The nanobody covered an acidic patch on a bacterial integron gene cassette protein: a short strand bearing tyrosines, its flanking loops, and nearby helical glutamates. The binding effects described here, like the structures, were predicted rather than measured.

Target: MARIVGNIGVKNIRFTKDKIYFELKDGREIGAPLDWFPRLKNASPEERENYYLTANGTGVHWESLDEDISIKYLLREQFCLLDATTERLKA

Starting nanobody: QVQLVESGGGLVQAGGSLRLSCGASGTLSNLLLMGWYRQASGKQRELVASINFKGSVWYADSVKGRFTISRDNAKNTVYLQMNSLKPEDTAVYYCKADLDVGGDAVEYWGQGTQVTVSS

Backbone model:
């Protein structure tokens, strides 16, 4: 698993029609498809705001939806995709 | 260690009002969320209302417009104002607080207060 660098704690969360974005304390913003999280996709604005941070800011828990998202997991998926792309370019 | 104590429950006629209070003993440092759950006889406990660390509130559809959650940060107290009460609101009401303890969310529960709404 690739090493994660920087302060990946969540500073802010925003939604678009089809994505959720996490603004991190180190200035990065990472997105994920809402299709991965059907309870959040179908949630009201009030339900989407009913959250708190866990794991020293690297996790998010939505109380009324009982949904949890890990920033470390999202970044690990990005690194895995990047590694696959790099191998194809070398070929 | 945090202890939560609910108060304000009782017997009330339909259409009436009650105000529940949840006071905390000890420090509520790093409060993540406070909420009210209820459990009617023979049913699972359900979230009724919550207020998170940013002050954002959420209500179950069954109580929206009738119940109001609020928090007094100086007193470490959360309130549930219950108006236009109905017999189906009859339940034991529990206060919950989630605190950030060493990077983990740790939940604390009160012992509950009975609310009975007569027709």
């Amino acid at each position: 698993m690739a090493r994660i660098v920087g302060n990946i704690g969540v500073k802010n969360i925003r939604f678009t029609k089809d994505k959720i974005y996490f603004e991190l304390k180190d200035g990065r913003e990472i997105g994920a498809p809402l299709d991965w999280f059907p309870r959040l996709k179908n949630a009201s604005p009030e339900e989407r705001e009913n959250y708190y941070l866990t794991a020293n800011g690297t996790g998010v828990h939505w109380e009324s939806l009982d949904e949890d998202i890990s920033i470390k997991y999202l970044l690990r998926e990005q690194f895995c995709l990047l590694d696959a792309t790099t191998e194809r370019l070398k070929a | 260690q945090v202890q939560l104590v609910e108060s304000g429950g009782g017997l009330v006629q339909a259409g009436g009002s009650l105000r529940l209070s949840c006071g905390a003993s000890g420090t509520l440092s790093n409060l993540l969320l406070m909420g009210w759950y209820r459990q009617a006889s023979g049913k699972q406990r359900e979230l009724v209302a919550s207020i998170n660390f940013k002050g954002s509130v959420w209500y179950a559809d069954s109580v929206k417009g009738r119940f109001t959650i609020s928090r007094d940060n100086a007193k470490n107290t959360v309130y549930l104002q219950m108006n236009s009460l109905k017999p189906e609101d009859t339940a034991v009401y529990y206060c919950k607080a989630d605190l950030d303890v060493g990077g983990d969310a740790v939940e604390y529960w009160g012992q509950g207060t009975q609310v009975t709404v007569s027709s």

Numbering is sequential along each chain, and every substitution is in the nanobody.

## Candidate 1

S56Y replaced a CDR2 serine touching target E49, and G103N a CDR3 glycine whose backbone hydrogen-bonded to target A55 and N56. Predicted binding was far weaker. No reliable pose emerged; either larger side chain may have crowded the interface.

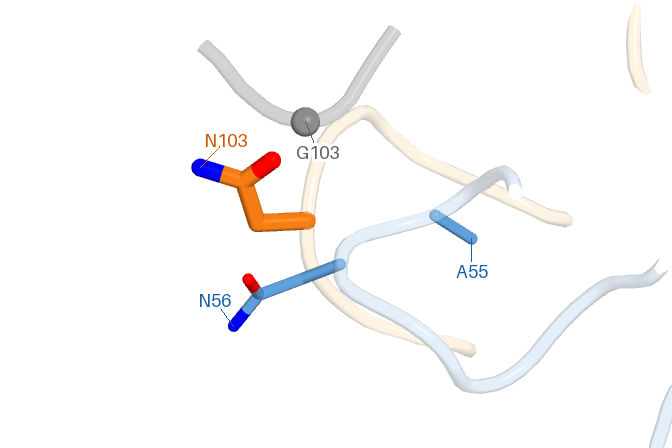
G103N near target A55 and N56, with the old side chain gray, the new one orange and target residues blue. Dashes in these pictures mark polar contacts in a single prediction; the text follows the consensus of the predictions, so the two can differ.

## Candidate 2

V57L changed a CDR2 residue grazing target E46, while D98H replaced a CDR3 aspartate against target Y52 and near E63. The pair was predicted to be helpful and became the best design so far. L57 made no lasting contact, and G103 lost its bond to target A55, but H98 both touched and hydrogen-bonded to target Y52. That bond and relief of charge repulsion probably helped, though neither substitution was tested alone.

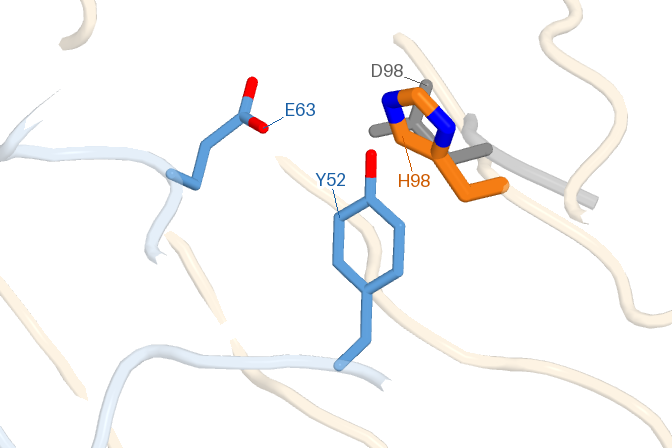
D98H with target Y52 and E63.

## Candidate 3

L33Y, S50G, F53I and S56G came together. In CDR1, L33 had touched target Y52 and E63; in CDR2, S50 hydrogen-bonded to target N50, F53 lay against target Y51 and Y52, and S56 grazed E49. This candidate was predicted to bind worse. Y33 gained a hydrogen bond to target N50, but G50 and I53 made no steady contact and K54 lost its salt bridge to target E49, losses that probably outweighed the gain.

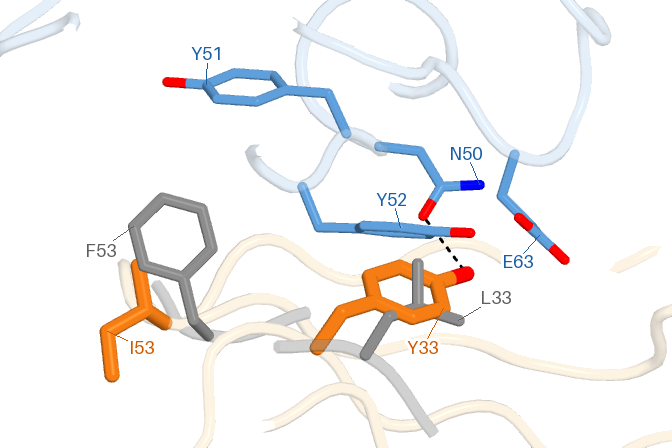
L33Y and F53I with target N50, Y51, Y52 and E63.

## Candidate 4

L32F, L33S and F53Y altered residues around target Y52, while G103R replaced the glycine bonded to target N56. Predicted binding was sharply reduced. The placement was too uncertain to blame any one substitution.

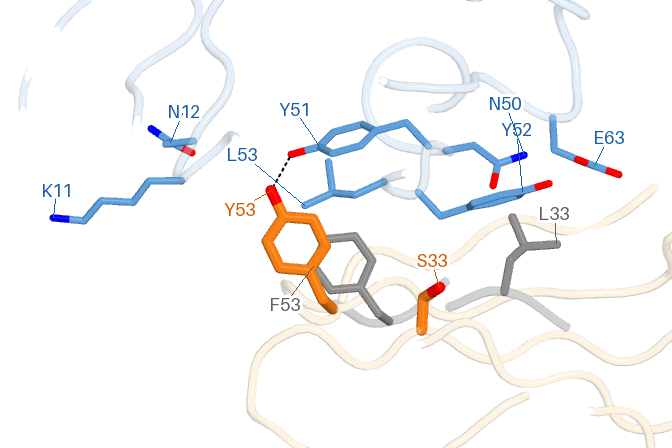
F53Y and L33S with target residues including Y51, Y52 and E63.

## Candidate 5

L32D, S50A, K54T and G103L changed residues contacting target Y52, N50, E49 and N56, respectively. The set was predicted to be very harmful. No dependable complex formed in the model, perhaps partly because an acidic surface was offered one more acid and one less lysine.

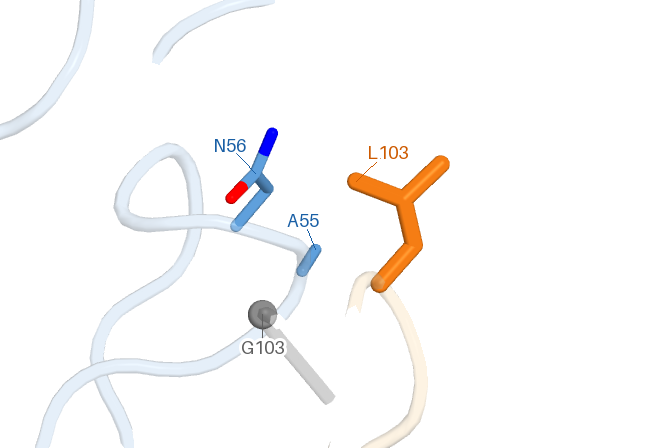
G103L, overlaid on the earlier pose, with target A55 and N56.

## Candidate 6

N52D changed only the CDR2 asparagine that hydrogen-bonded to the backbone of target E49 and Y51. Predicted binding was much weaker, with no trustworthy pose. Aspartate has nearly the same shape, but lacks the amide hydrogen-bond donor and brings negative charge toward target E49; both probably mattered.

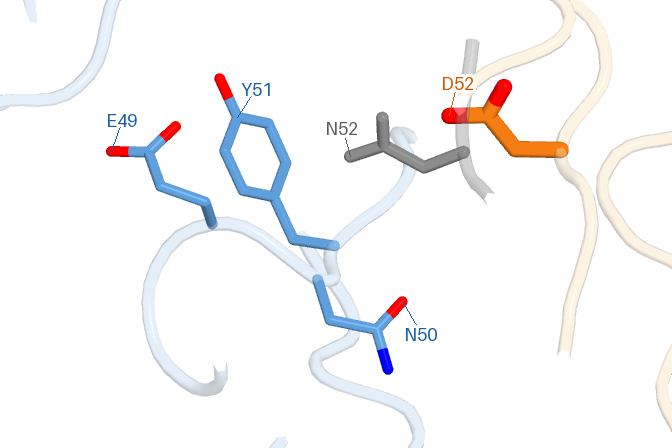
N52D with target E49, N50 and Y51.

## Candidate 7

L32I, F53Y and H98R replaced neighbors of target Y52, and S50T the partner of target N50. This candidate was predicted to bind far worse. Its position was unresolved, leaving the cause open.

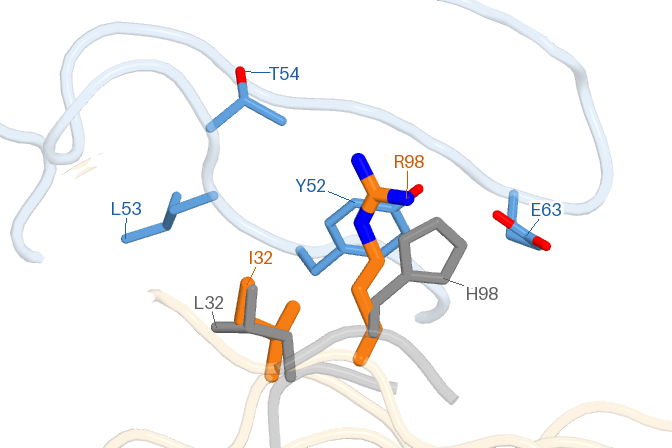
H98R and L32I with target Y52, L53, T54 and E63.

## Candidate 8

N52P and G103K replaced residues bonded to the target backbone, while F53Y and H98D changed contacts with target Y52. Predicted binding was greatly reduced, and no pose was convincing. Proline cannot donate the asparagine's hydrogen bonds, and D98 presumably restored repulsion with target E63.

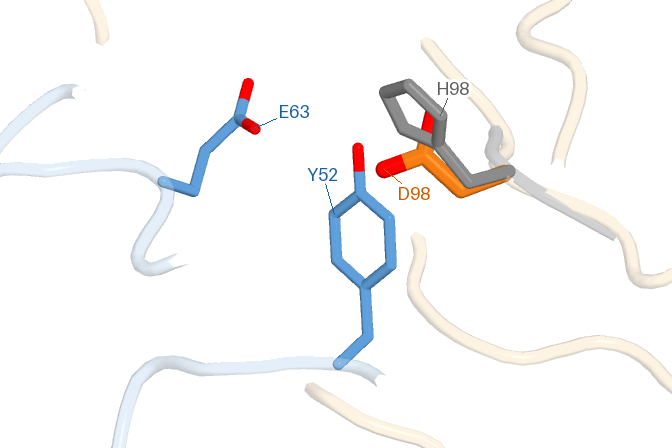
H98D, overlaid on the earlier pose, with target Y52 and E63.

## Candidate 9

G102N replaced a CDR3 glycine with no lasting target contact. Predicted binding was essentially unchanged, and the substitution was not kept. N102 only brushed target N56, suggesting a peripheral position, while G103 regained its bond to target A55.

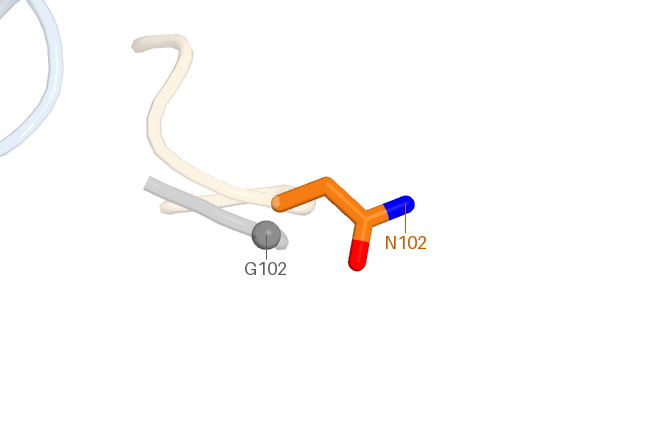
G102N, with no target residue close enough to draw.

## Candidate 10

H98Y replaced the histidine that touched and hydrogen-bonded to target Y52. It was predicted to be harmful. Y98 kept the contact but lost the bond, and G103 regaining its bond to target A55 did not compensate. An aromatic ring alone apparently could not match histidine.

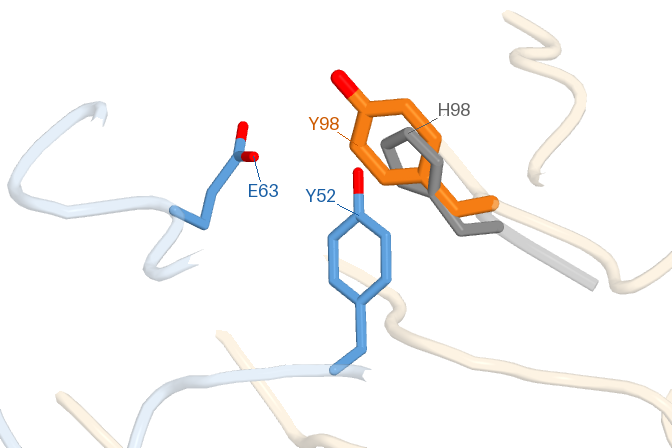
H98Y with target Y52 and E63.

## Candidate 11

L32F and F53Q changed residues against target Y52, S50T the partner of target N50, and G103P that of target N56. Predicted binding was far weaker. The model found no clear pose; proline's missing backbone NH and the loss of the F53 ring are both plausible contributors.

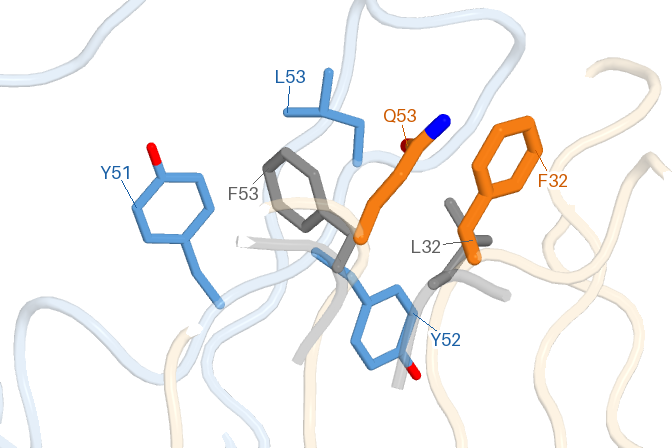
F53Q and L32F with target Y51, Y52 and L53.

## Candidate 12

L33A and F53G replaced neighbors of target Y52, S56P a serine grazing target E49, and W58G the CDR2 tryptophan covering target E46, E47, N50 and S64. Together they were predicted to be severely harmful. No credible pose remained, probably because so much nonpolar surface was removed.

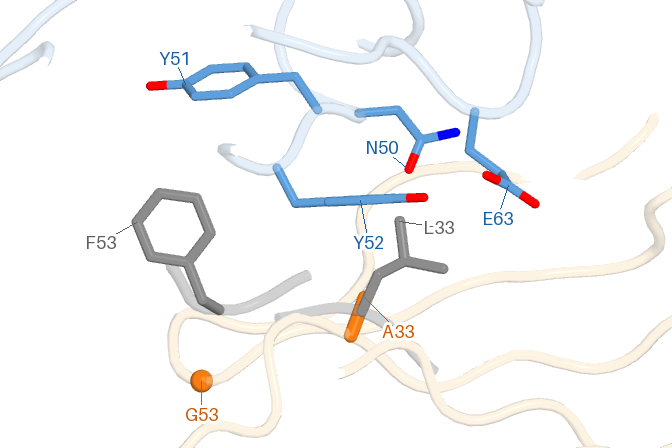
L33A and F53G, overlaid on the earlier pose, with target N50, Y51, Y52 and E63.

## Candidate 13

S56A, W58R, G103T and A105V changed residues at target E49, the E46/E47 helix, N56 and Y52, respectively. This candidate was predicted to bind much worse. Arginine might seem suited to the glutamates, but without a reliable pose its effect could not be separated from the others.

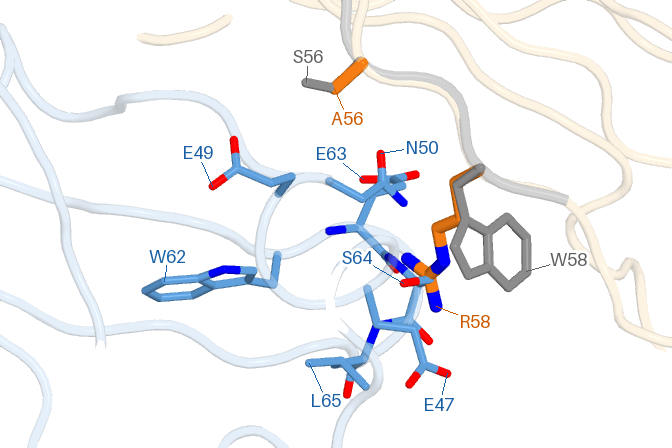
W58R and S56A, overlaid on the earlier pose, with target residues including E47, E49, N50 and S64.

## Candidate 14

W58L alone replaced the tryptophan over target E46, E47, N50 and S64. Predicted binding was improved, making this the best design so far. L58 kept those contacts except S64. Framework Y37 and L47 lost their target contacts, and nanobody E107 approached the like-charged target E63. The contacts do not explain the gain, though a smaller nonpolar side chain may have fitted more easily.

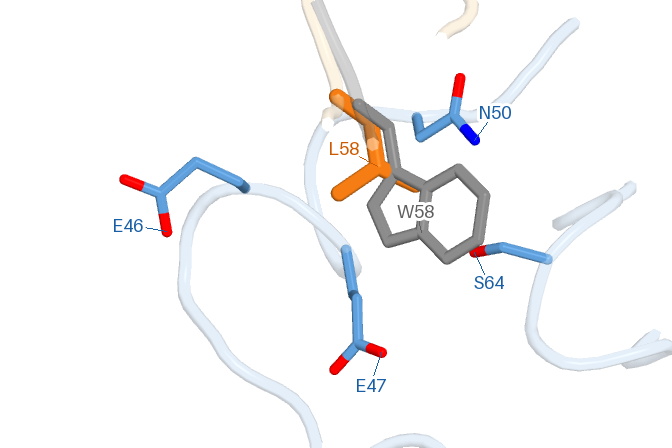
W58L with target E46, E47, N50 and S64.

## Candidate 15

L32A shortened a residue against target Y52, L58F replaced the leucine on target E46, E47 and N50, and M34I and G102N changed residues without steady contacts. Predicted binding was stronger, and all four entered the best design so far.

A32 still touched target Y52, I34 remained out of contact, and N102 brushed target N56. F58 met target E46, N50 and S64. In the framework, Y37 regained its hydrogen bond to target E63, L47 returned to target S64, and K64 formed a salt bridge with target E46. The E107 repulsion also disappeared. Better seating probably helped, but no single substitution can take credit.

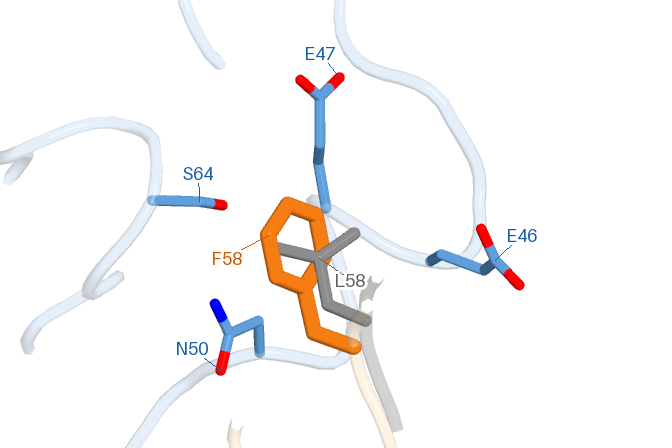
L58F with target E46, E47, N50 and S64.

## Candidate 16

F53V, K54M, S56I and F58Y reworked CDR2. F53 had touched target Y51, Y52 and L53; K54 bonded to target E49 and Y51; S56 grazed target E49; and F58 covered target E46, N50 and S64. Predicted binding was drastically reduced. The pose was indeterminate, though losing both the F53 ring and the K54 charge is a plausible cause.

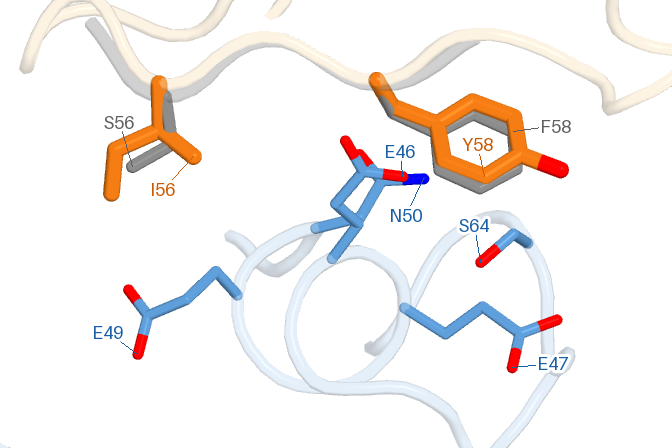
F58Y and S56I, overlaid on the earlier pose, with target E46, E47, E49, N50 and S64.

## Candidate 17

S50A removed the hydroxyl bonded to target N50, and F53Y added one to the ring against target Y51, Y52 and L53. The pair was predicted to bind worse. Y53 kept those contacts while A50 merely grazed target N50, so the lost hydrogen bond is the likelier cause, although it was not isolated.

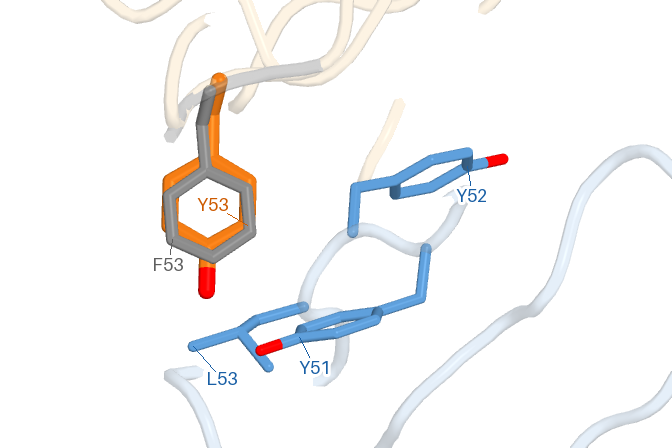
F53Y with target Y51, Y52 and L53.

## Candidate 18

N52Q lengthened the asparagine bonded to the backbone of target E49 and Y51. It was predicted to be strongly harmful. Q52 kept only the bond to target Y51, while A32 and F53 lost contact with target Y52, and F53 also with Y51. New hydrogen bonds elsewhere did not compensate; the extra methylene probably shifted the interface.

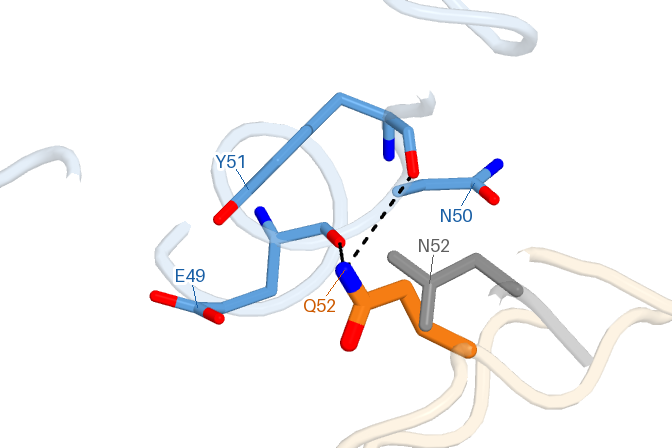
N52Q with target E49, N50 and Y51.

## What this target wants

Candidate 15 was best overall, carrying L32A, M34I, V57L, W58F, D98H and G102N. It was predicted to bind far better than the start, with moderate confidence in its interface.

Final nanobody: QVQLVESGGGLVQAGGSLRLSCGASGTLSNLALIGWYRQASGKQRELVASINFKGSLFYADSVKGRFTISRDNAKNTVYLQMNSLKPEDTAVYYCKAHLDVNGDAVEYWGQGTQVTVSS

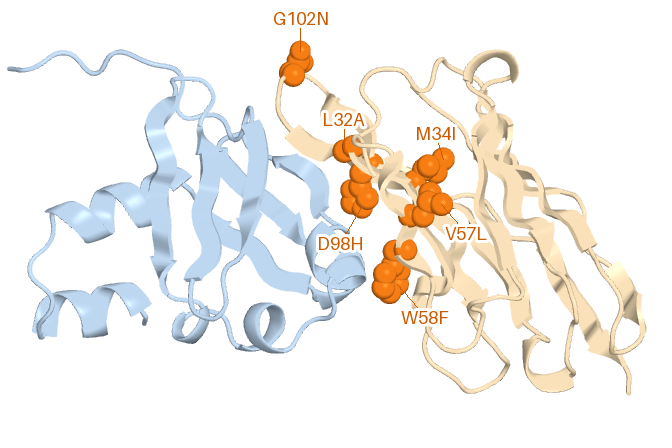
The final complex, with the target pale blue, the nanobody pale orange and side chains differing from the start as orange spheres.

The predictions favor surrounding target Y52 with nonpolar nanobody residues (A32, L33, F53 and A105), plus a hydrogen-bonding histidine at 98. Nanobody position 52 appears to need asparagine's exact reach and donor group, and serine at 50 supplies a bond to target N50. At 58, leucine or phenylalanine featured in better designs than tryptophan did.

The target's glutamates were met by complementary nanobody partners: K54 for E49, K64 for E46, and K96 and Y37 for E63. The predictions argue against acids at nanobody positions 52 and 98, and against stripping nonpolar bulk from several sites together. Glycine also looks safest at 103, where the backbone pairs with target A55 and N56: every candidate replacing it was predicted to bind far worse, although always with other substitutions present.